Biochemist: The surface in question is a helical face of an FrmR-family DNA-binding transcriptional regulator from Hyphomicrobiales, and the binder is an antibody Fv.

The target sequence is: MGNTDTGKAKLVARIRRLMGQAAAVERSVDADGDTLEILMLLSAMGGAIDGMTAEVLERHVRQKLADPDMEPDPGRADGAAVLIKAIRTYMK

The starting design is: VH: DVQLQESGPSLVKPSQTLSLTCSVTGDLSPADPLSWIRKFPGNRLEYMGFVSYEGDADYNPSLKSRISITRDTSKNQYYLDLNSVTTEDTATYYCANFDRGYWGQGTLVTVSA VL: DIVLTQSPATLSVTPGNSVSLSCRASQSVRFNLHWYQQKSHESPRLLIKYALVLNSGIPSRFSGSGSGTDFTLSINSVETEDFGMYFCQQDKSDLITFGGGTKLEIK

Backbone model:
């Protein structure tokens, strides 16, 4: 998770938006609502989860393994940068 | 149904704090955050930020140093404070819930000496 | 920031004719694009959610299409009550942004 008030606040804000989307799905299902609306909401939620997962993973790498912008060992810095790029590429 | 209504002063002097209240009639669920949006002269809309029912807030980075969005659950009210205003903050201010499409009527705030 | 560019800026139409309004995003927002109508002295009214889904209570003459970066709001057989401003809005990114608007006016 984020280690600062700003990082925590951003993640919580994303979670609250996701909760709103889930509530909209529930309302639509309860009302025998339009299948397309349900599918579009579910797709948006999936994208939001993927983005949050990528952010959490990247923060973990930077904070607990190596931050490429701060790491003095060029080998570790490069390894962390490659991993972060892979996270951003395959999780979004 | 839910109704939103903005209130506060229509005129604020430069360098002061703009303070607005959004009063909510009906029940917003914990999954329904409250956002503030403003519309400038010339019809440009700007998202300012939101606060969740639990009190967690997030702001437009362009306003982050000057803005605070809070709430009082006992009054069913949400608040916007924008510090150190200039004439460029003259706009119509709305409170809204985007997920449900509820918007207040808006309140025009003019910043002038 | 994701910039939304709406065109045309103004669209003049005779009631009964059909129109299409364009919104282009500076980067993909997938389906996270919503359409609002705003008449003079009124608050915005949500028309279309997630590019394609008609909001409850909105007349079926309104429809949305597109994904990614190119989106269209269509109004079939425009009525006199439809004149006003139309805005697109995205929430794919953490920072919600709006288009500059299209004014729909009587020809």
């Amino acid at each position: 998770m984020g280690n600062t008030d700003t990082g925590k606040a951003k993640l919580v804000a994303r979670i609250r938006r996701l909760m709103g989307q889930a509530a909209a799905v529930e309302r639509s299902v309860d009302a025998d609502g339009d299948t397309l609306e349900i599918l579009m909401l579910l797709s948006a939620m999936g994208g939001a989860i993927d983005g949050m997962t990528a952010e959490v993973l990247e923060r973990h790498v930077r904070q607990k393994l190596a931050d490429p912008d701060m790491e003095p060992d060029p080998g570790r810095a490069d390894g962390a940068a490659v991993l972060i790029k892979a996270i951003r590429t395959y999780m979004k | 149904d839910v109704q939103l209504q903005e209130s506060g002063p229509s005129l604020v002097k430069p360098s002061q704090t703009l303070s607005l209240t959004c009063s909510v009639t009906g029940d917003l669920s914990p999954a329904d955050p409250l956002s503030w949006i403003r519309k400038f002269p010339g019809n440009r809309l700007e998202y300012m930020g939101f606060v969740s029912y639990e009190g967690d807030a997030d702001y437009n980075p362009s306003l982050k140093s000057r803005i605070s969005i809070t709430r009082d659950t006992s009054k069913n009210q949400y608040y916007l404070d924008l510090n150190s205003v200039t004439t460029e903050d003259t706009a119509t201010y709305y409170c809204a819930n985007f997920d449900r499409g509820y918007w207040g009527q808006g309140t025009l705030v003019t910043v002038s000496a | 920031d994701i910039v939304l560019t709406q065109s045309p800026a103004t669209l003049s139409v005779t009631p009964g004719n059909s129109v299409s309004l364009s919104c282009r995003a500076s980067q993909s927002v997938r389906f996270n694009l919503h359409w609002y109508q705003q008449k003079s002295h009124e608050s915005p009214r949500l028309l279309i959610k997630y590019a394609l889904v008609l909001n409850s209570g909105i007349p079926s003459r309104f429809s949305g299409s597109g994904s990614g970066t190119d989106f269209t709001l269509s109004i079939n057989s425009v009525e006199t009550e439809d004149f006003g401003m139309y805005f697109c809005q995205q929430d794919k990114s953490d920072l919600i942004t709006f288009g500059g608007g299209t004014k729909l006016e009587i020809k």

Structural biologist: Structures and outcomes here are all computed, reflecting a prediction model's judgment of the interface rather than any measurement. H: and L: mark the binder's heavy and light chains, target residues have no prefix, and numbering runs sequentially along each chain.

Biochemist: The first trial combines H:A57I, H:D99N and L:S93G, in CDR-H2, CDR-H3 and CDR-L3. What happens?

Structural biologist: It scores about level with the parent sequence, meaning the best design so far. Neither is placed confidently on the target, so there are no contacts to compare, and the starting design stays.

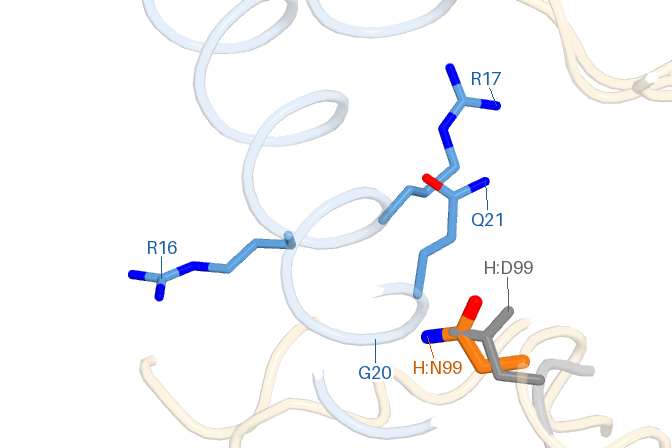
H:D99N is shown near target R16, R17, G20 and Q21, with the old side chain gray, the new one orange and target residues blue. Only one of the repeated predictions is pictured each time, with dashes for its possible hydrogen bonds; the text counts only contacts that most of the models share.

Biochemist: What about H:D58Y in CDR-H2?

Structural biologist: Predicted binding is essentially unchanged. The tyrosine rests against target A9 and A13, but that brings no clear advantage and it is not kept.

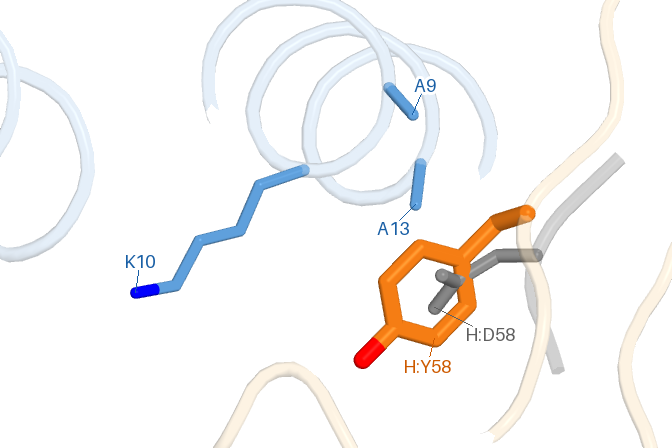
H:D58Y is shown with target A9, K10 and A13.

Biochemist: And H:E54Q, in the same loop?

Structural biologist: That is predicted to boost binding, and it enters the parent sequence. The binder now has a defined placement, with the glutamine against target R16. Glutamate would seem the natural partner for arginine, so simple charge pairing doesn't explain the gain.

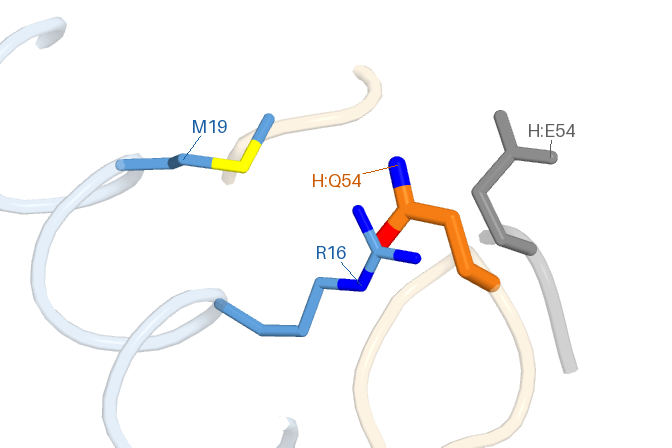
H:E54Q is shown with target R16 and M19.

Biochemist: How do H:F50W in CDR-H2, L:N32Y in CDR-L1 and L:Y50H in CDR-L2 fare together?

Structural biologist: They score far below the parent sequence. Beforehand, H:F50 meets target A13, L:N32 grazes A44, and L:Y50 covers M40, L41 and A44; afterward, no reliable placement emerges. Larger rings may crowd the alanines, or histidine may cover the hydrophobic patch poorly, but the effects can't be separated.

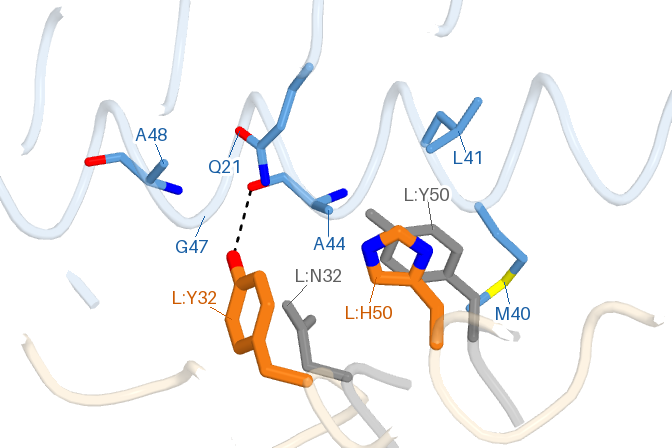
L:Y50H and L:N32Y are shown with target residues including M40, L41 and A44.

Biochemist: What does L:D94T do in CDR-L3?

Structural biologist: It is predicted to diminish binding. The aspartate forms a salt bridge with target R14, and with threonine the placement becomes uncertain. That bridge probably outweighs any repulsion from nearby target E55.

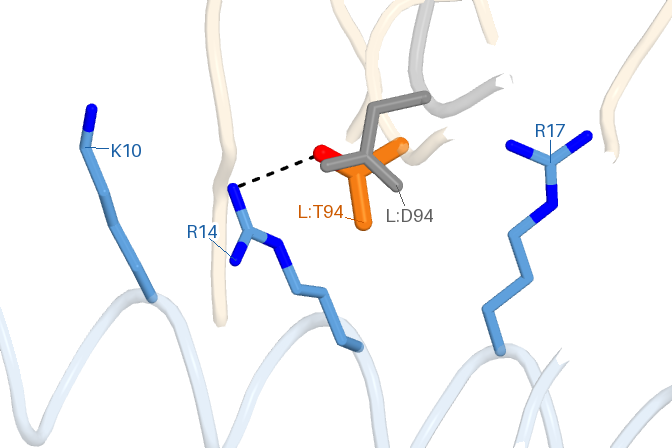
L:D94T is shown with target K10, R14 and R17.

Biochemist: And L:F31N in CDR-L1?

Structural biologist: It scores below the parent sequence. The phenylalanine lies against target M40, whereas the smaller, polar asparagine leaves no dependable arrangement. In this background, the ring may help seat the light chain.

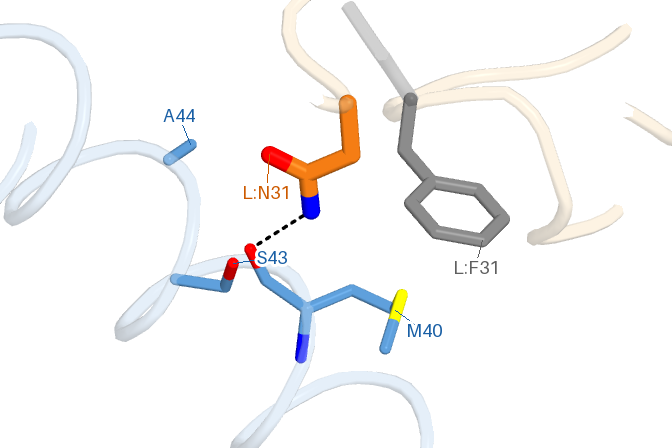
L:F31N is shown with target M40, S43 and A44.

Biochemist: Suppose L:F31N comes with its neighbor L:R30N and with H:P33L in CDR-H1?

Structural biologist: The combination scores far above the parent sequence and replaces it. H:L33 packs against target R16 and R17, where proline had no consistent contact. L:N30 gives up arginine's glancing contact with K92, and L:N31 still meets M40.

Elsewhere, H:D58 gains a salt bridge to R17, and backbone hydrogen bonds link H:D99 with R27 and L:D94 with R17. The H:D32 bridge to R27 and L:L52 packing on M40 are lost. Since L:F31N alone was unfavorable, its companions presumably help, but neither is isolated.

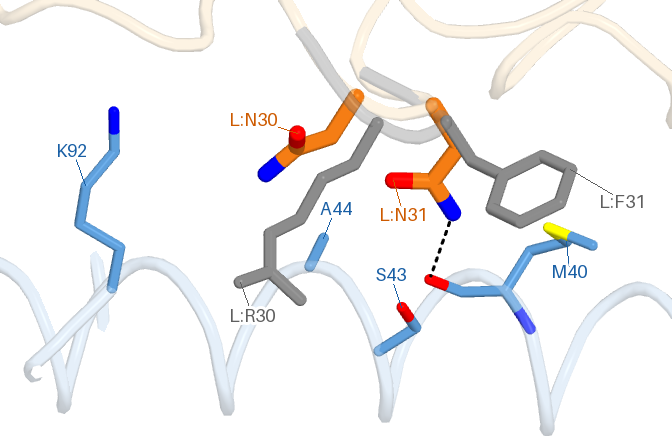
L:F31N and L:R30N are shown with target M40, S43, A44 and K92.

Biochemist: What comes of H:S52K, H:D56T and H:Y59T, all in CDR-H2?

Structural biologist: They are predicted to diminish binding sharply, and the placement becomes unreliable. In the parent sequence, H:S52 touches target R16, H:D56 touches V12 and forms a salt bridge with R16, and H:Y59 has no stable partner. Removing an acid while adding lysine beside that arginine plausibly turns attraction into repulsion.

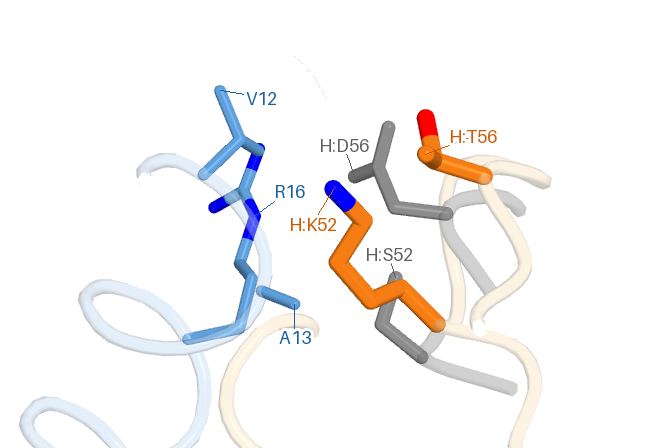
H:S52K and H:D56T are shown with target V12, A13 and R16.

Biochemist: How about L:L54R in CDR-L2?

Structural biologist: It scores about the same and isn't adopted. Neither side chain consistently reaches the target, which probably explains the indifference.

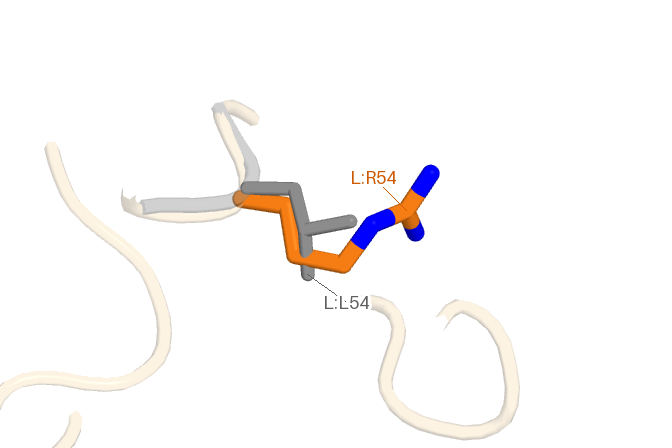
L:L54R is shown with no target residue close enough to draw.

Biochemist: Back in CDR-L3, what does L:D94Y do?

Structural biologist: It scores below the parent sequence. Tyrosine lies against target R14 and R17 and keeps the backbone hydrogen bond, while L:S93 adds another to R17. However, the salt bridges to both arginines disappear, as do those from H:D58 to K10 and R17. Together with the threonine result, this suggests the negative charge matters.

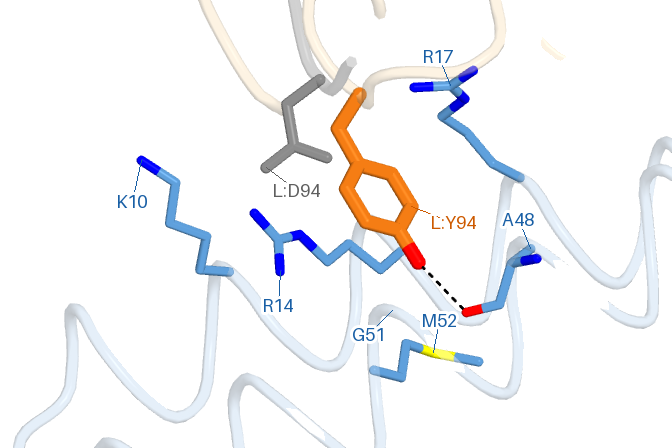
L:D94Y is shown with target residues including K10, R14 and R17.

Biochemist: And the framework change L:K49Y?

Structural biologist: It is predicted to diminish binding greatly. Lysine forms a salt bridge with target E37, whereas tyrosine only brushes L41. The binder shifts, bringing L:L52 onto M40 but loosening H:F50 from R16 and R17, and H:D56 from R16. That framework charge pair may hold the whole interface in register.

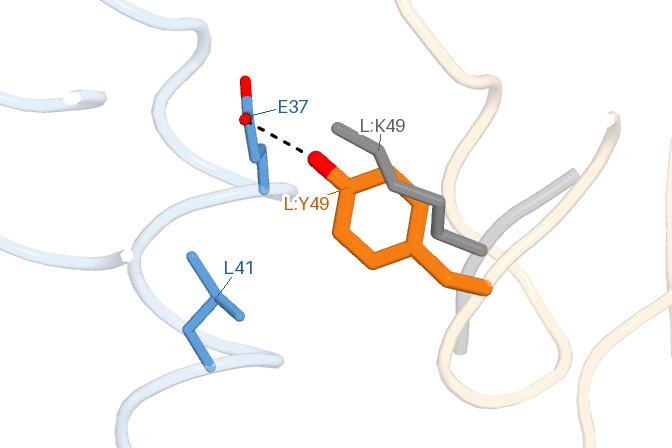
L:K49Y is shown with target E37 and L41.

Biochemist: What happens with H:Y59F in CDR-H2?

Structural biologist: The trial comes out roughly even, so the parent sequence stands. Neither ring makes lasting contact with the target, and the hydroxyl appears dispensable.

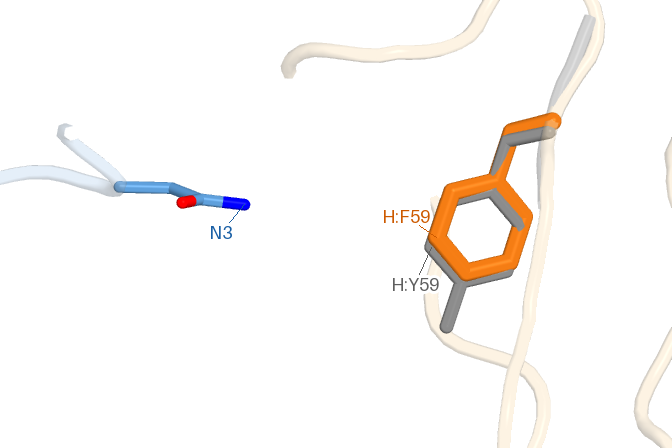
H:Y59F is shown with target N3.

Biochemist: And adding a hydroxyl in that loop, with H:F50Y?

Structural biologist: That scores below the parent sequence. Phenylalanine contacts target A13, R16 and R17, while tyrosine keeps only A13. L:S93 gains a backbone hydrogen bond to R17, but H:D56 packing on R16, the H:D58 bridge to R17 and the H:D99 bond to R27 go. The site may lack room for a larger, more polar ring.

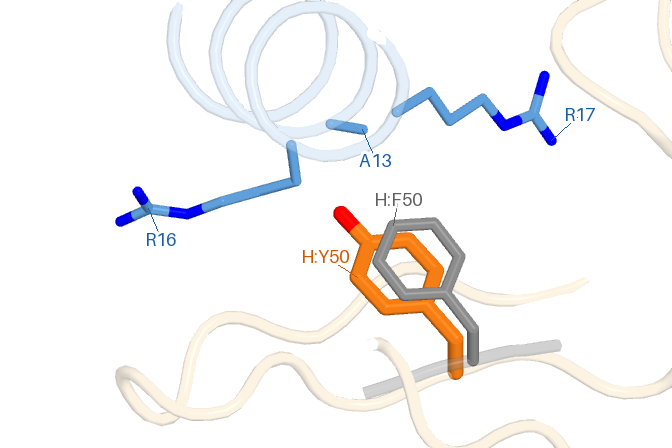
H:F50Y is shown with target A13, R16 and R17.

Biochemist: How does H:R100I fare in CDR-H3?

Structural biologist: It scores far below the parent sequence. Arginine packs against target R27 despite their like charges, and isoleucine hardly reaches it. H:A31 picks up M19, but H:D99 loses its G20 packing and R27 hydrogen bond, and H:F50 leaves R16. Arginines can stack, so reach and shape may outweigh repulsion here.

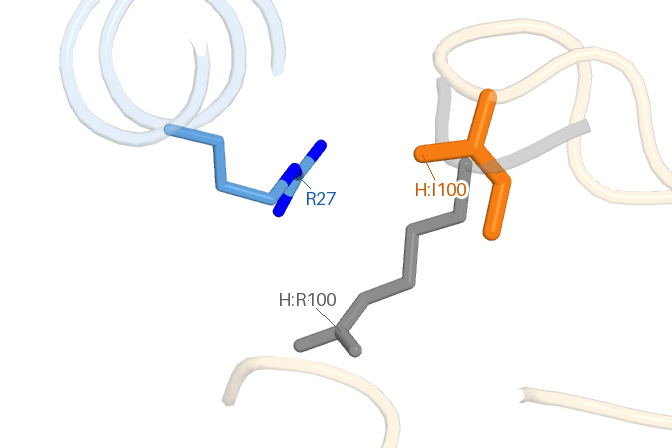
H:R100I is shown with target R27.

Biochemist: What about H:R100Y, with H:S52N in CDR-H2 and L:L52V in CDR-L2?

Structural biologist: Together they are predicted to diminish binding severely. Originally H:R100 meets target R27, H:S52 meets R16, and L:L52 skims L36 and M40. The variant has no trustworthy placement, and no single change can be blamed.

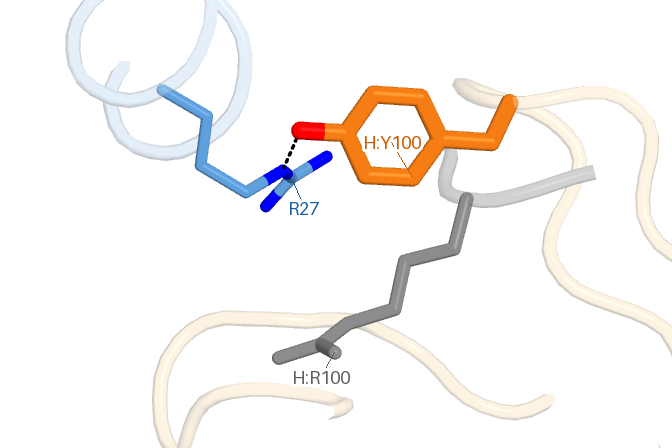
H:R100Y is shown with target R27.

Biochemist: What does H:Q54S do in CDR-H2?

Structural biologist: Serine scores far below glutamine. In the current parent sequence, glutamine both packs against and hydrogen-bonds to target R16, which serine scarcely contacts. H:P30 gains a backbone hydrogen bond to R16 and H:A31 meets M19, but H:L33 loses R17 and H:F50 loses both arginines. Given the earlier glutamate, this position seems to prefer a long, neutral amide.

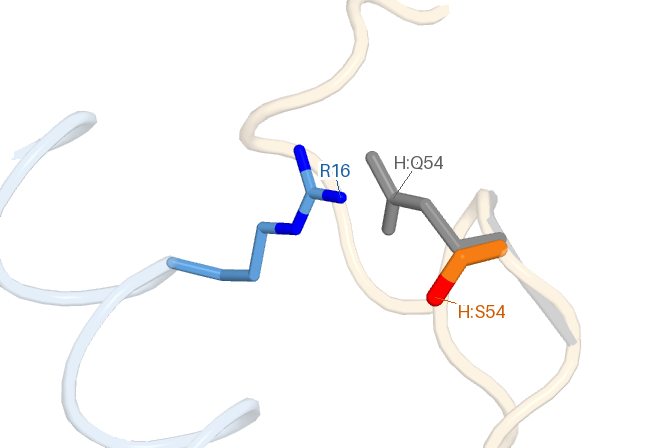
H:Q54S is shown with target R16, the old binder laid onto the new pose.

Biochemist: And H:L33E in CDR-H1?

Structural biologist: It is predicted to diminish binding steeply. Leucine's packing against target R16 and R17 gives way to an uncertain placement. An acid looks attractive there, but the position may need nonpolar contact with the arginines' carbon chains, at a reach proline lacks.

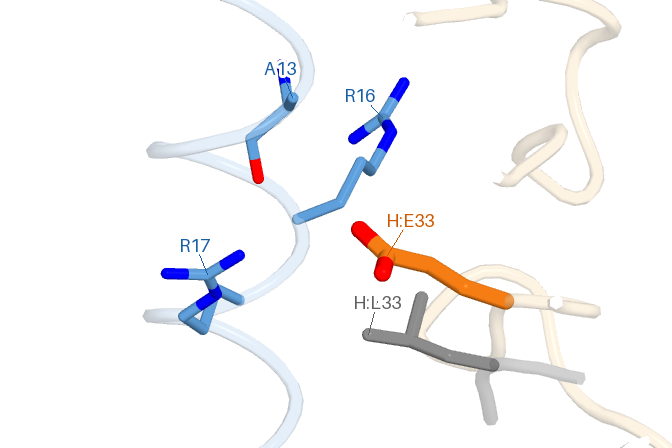
H:L33E is shown with target A13, R16 and R17.

Biochemist: Which design is best overall?

Structural biologist: The one carrying H:P33L, H:E54Q, L:R30N and L:F31N. It scores far above the start, with a moderately confident predicted interface.

Its sequence is: VH: DVQLQESGPSLVKPSQTLSLTCSVTGDLSPADLLSWIRKFPGNRLEYMGFVSYQGDADYNPSLKSRISITRDTSKNQYYLDLNSVTTEDTATYYCANFDRGYWGQGTLVTVSA VL: DIVLTQSPATLSVTPGNSVSLSCRASQSVNNNLHWYQQKSHESPRLLIKYALVLNSGIPSRFSGSGSGTDFTLSINSVETEDFGMYFCQQDKSDLITFGGGTKLEIK

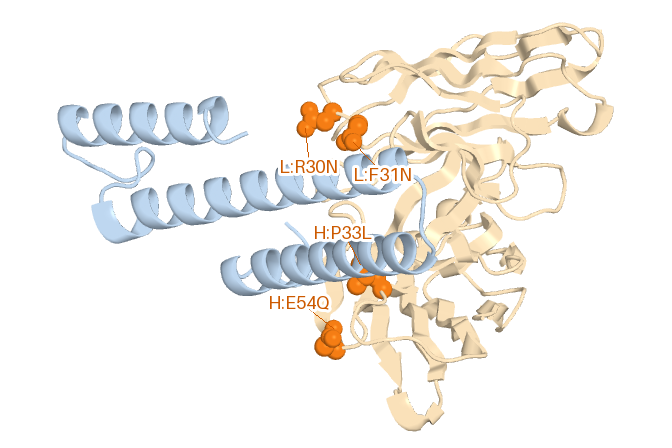
The whole final complex is shown with the target pale blue, the binder pale orange and side chains that differ from the start as orange spheres.

Biochemist: So what does this target want from a binder?

Structural biologist: The predictions favor well-placed acids along its basic helix: H:D56 at R16, H:D58 at K10 and R17, and L:D94 at R14 and R17. Around R16 and R17 they also favor nonpolar packing from H:L33 and H:F50, with small H:S52 and the neutral amide of H:Q54 beside R16. H:D99 and the long H:R100 side chain hold R27. On the light chain, positive L:K49 pairs with E37, while L:Y50, L:V53 and L:N31 cover the hydrophobic patch around M40.

They argue against removing those salt bridges, shortening H:Q54 or H:R100, adding a hydroxyl to H:F50, or assuming that every position near an arginine wants an acid. The single changes outside the contact surface offer no predicted gain, and a change that is unfavorable alone can still belong to a favorable combination.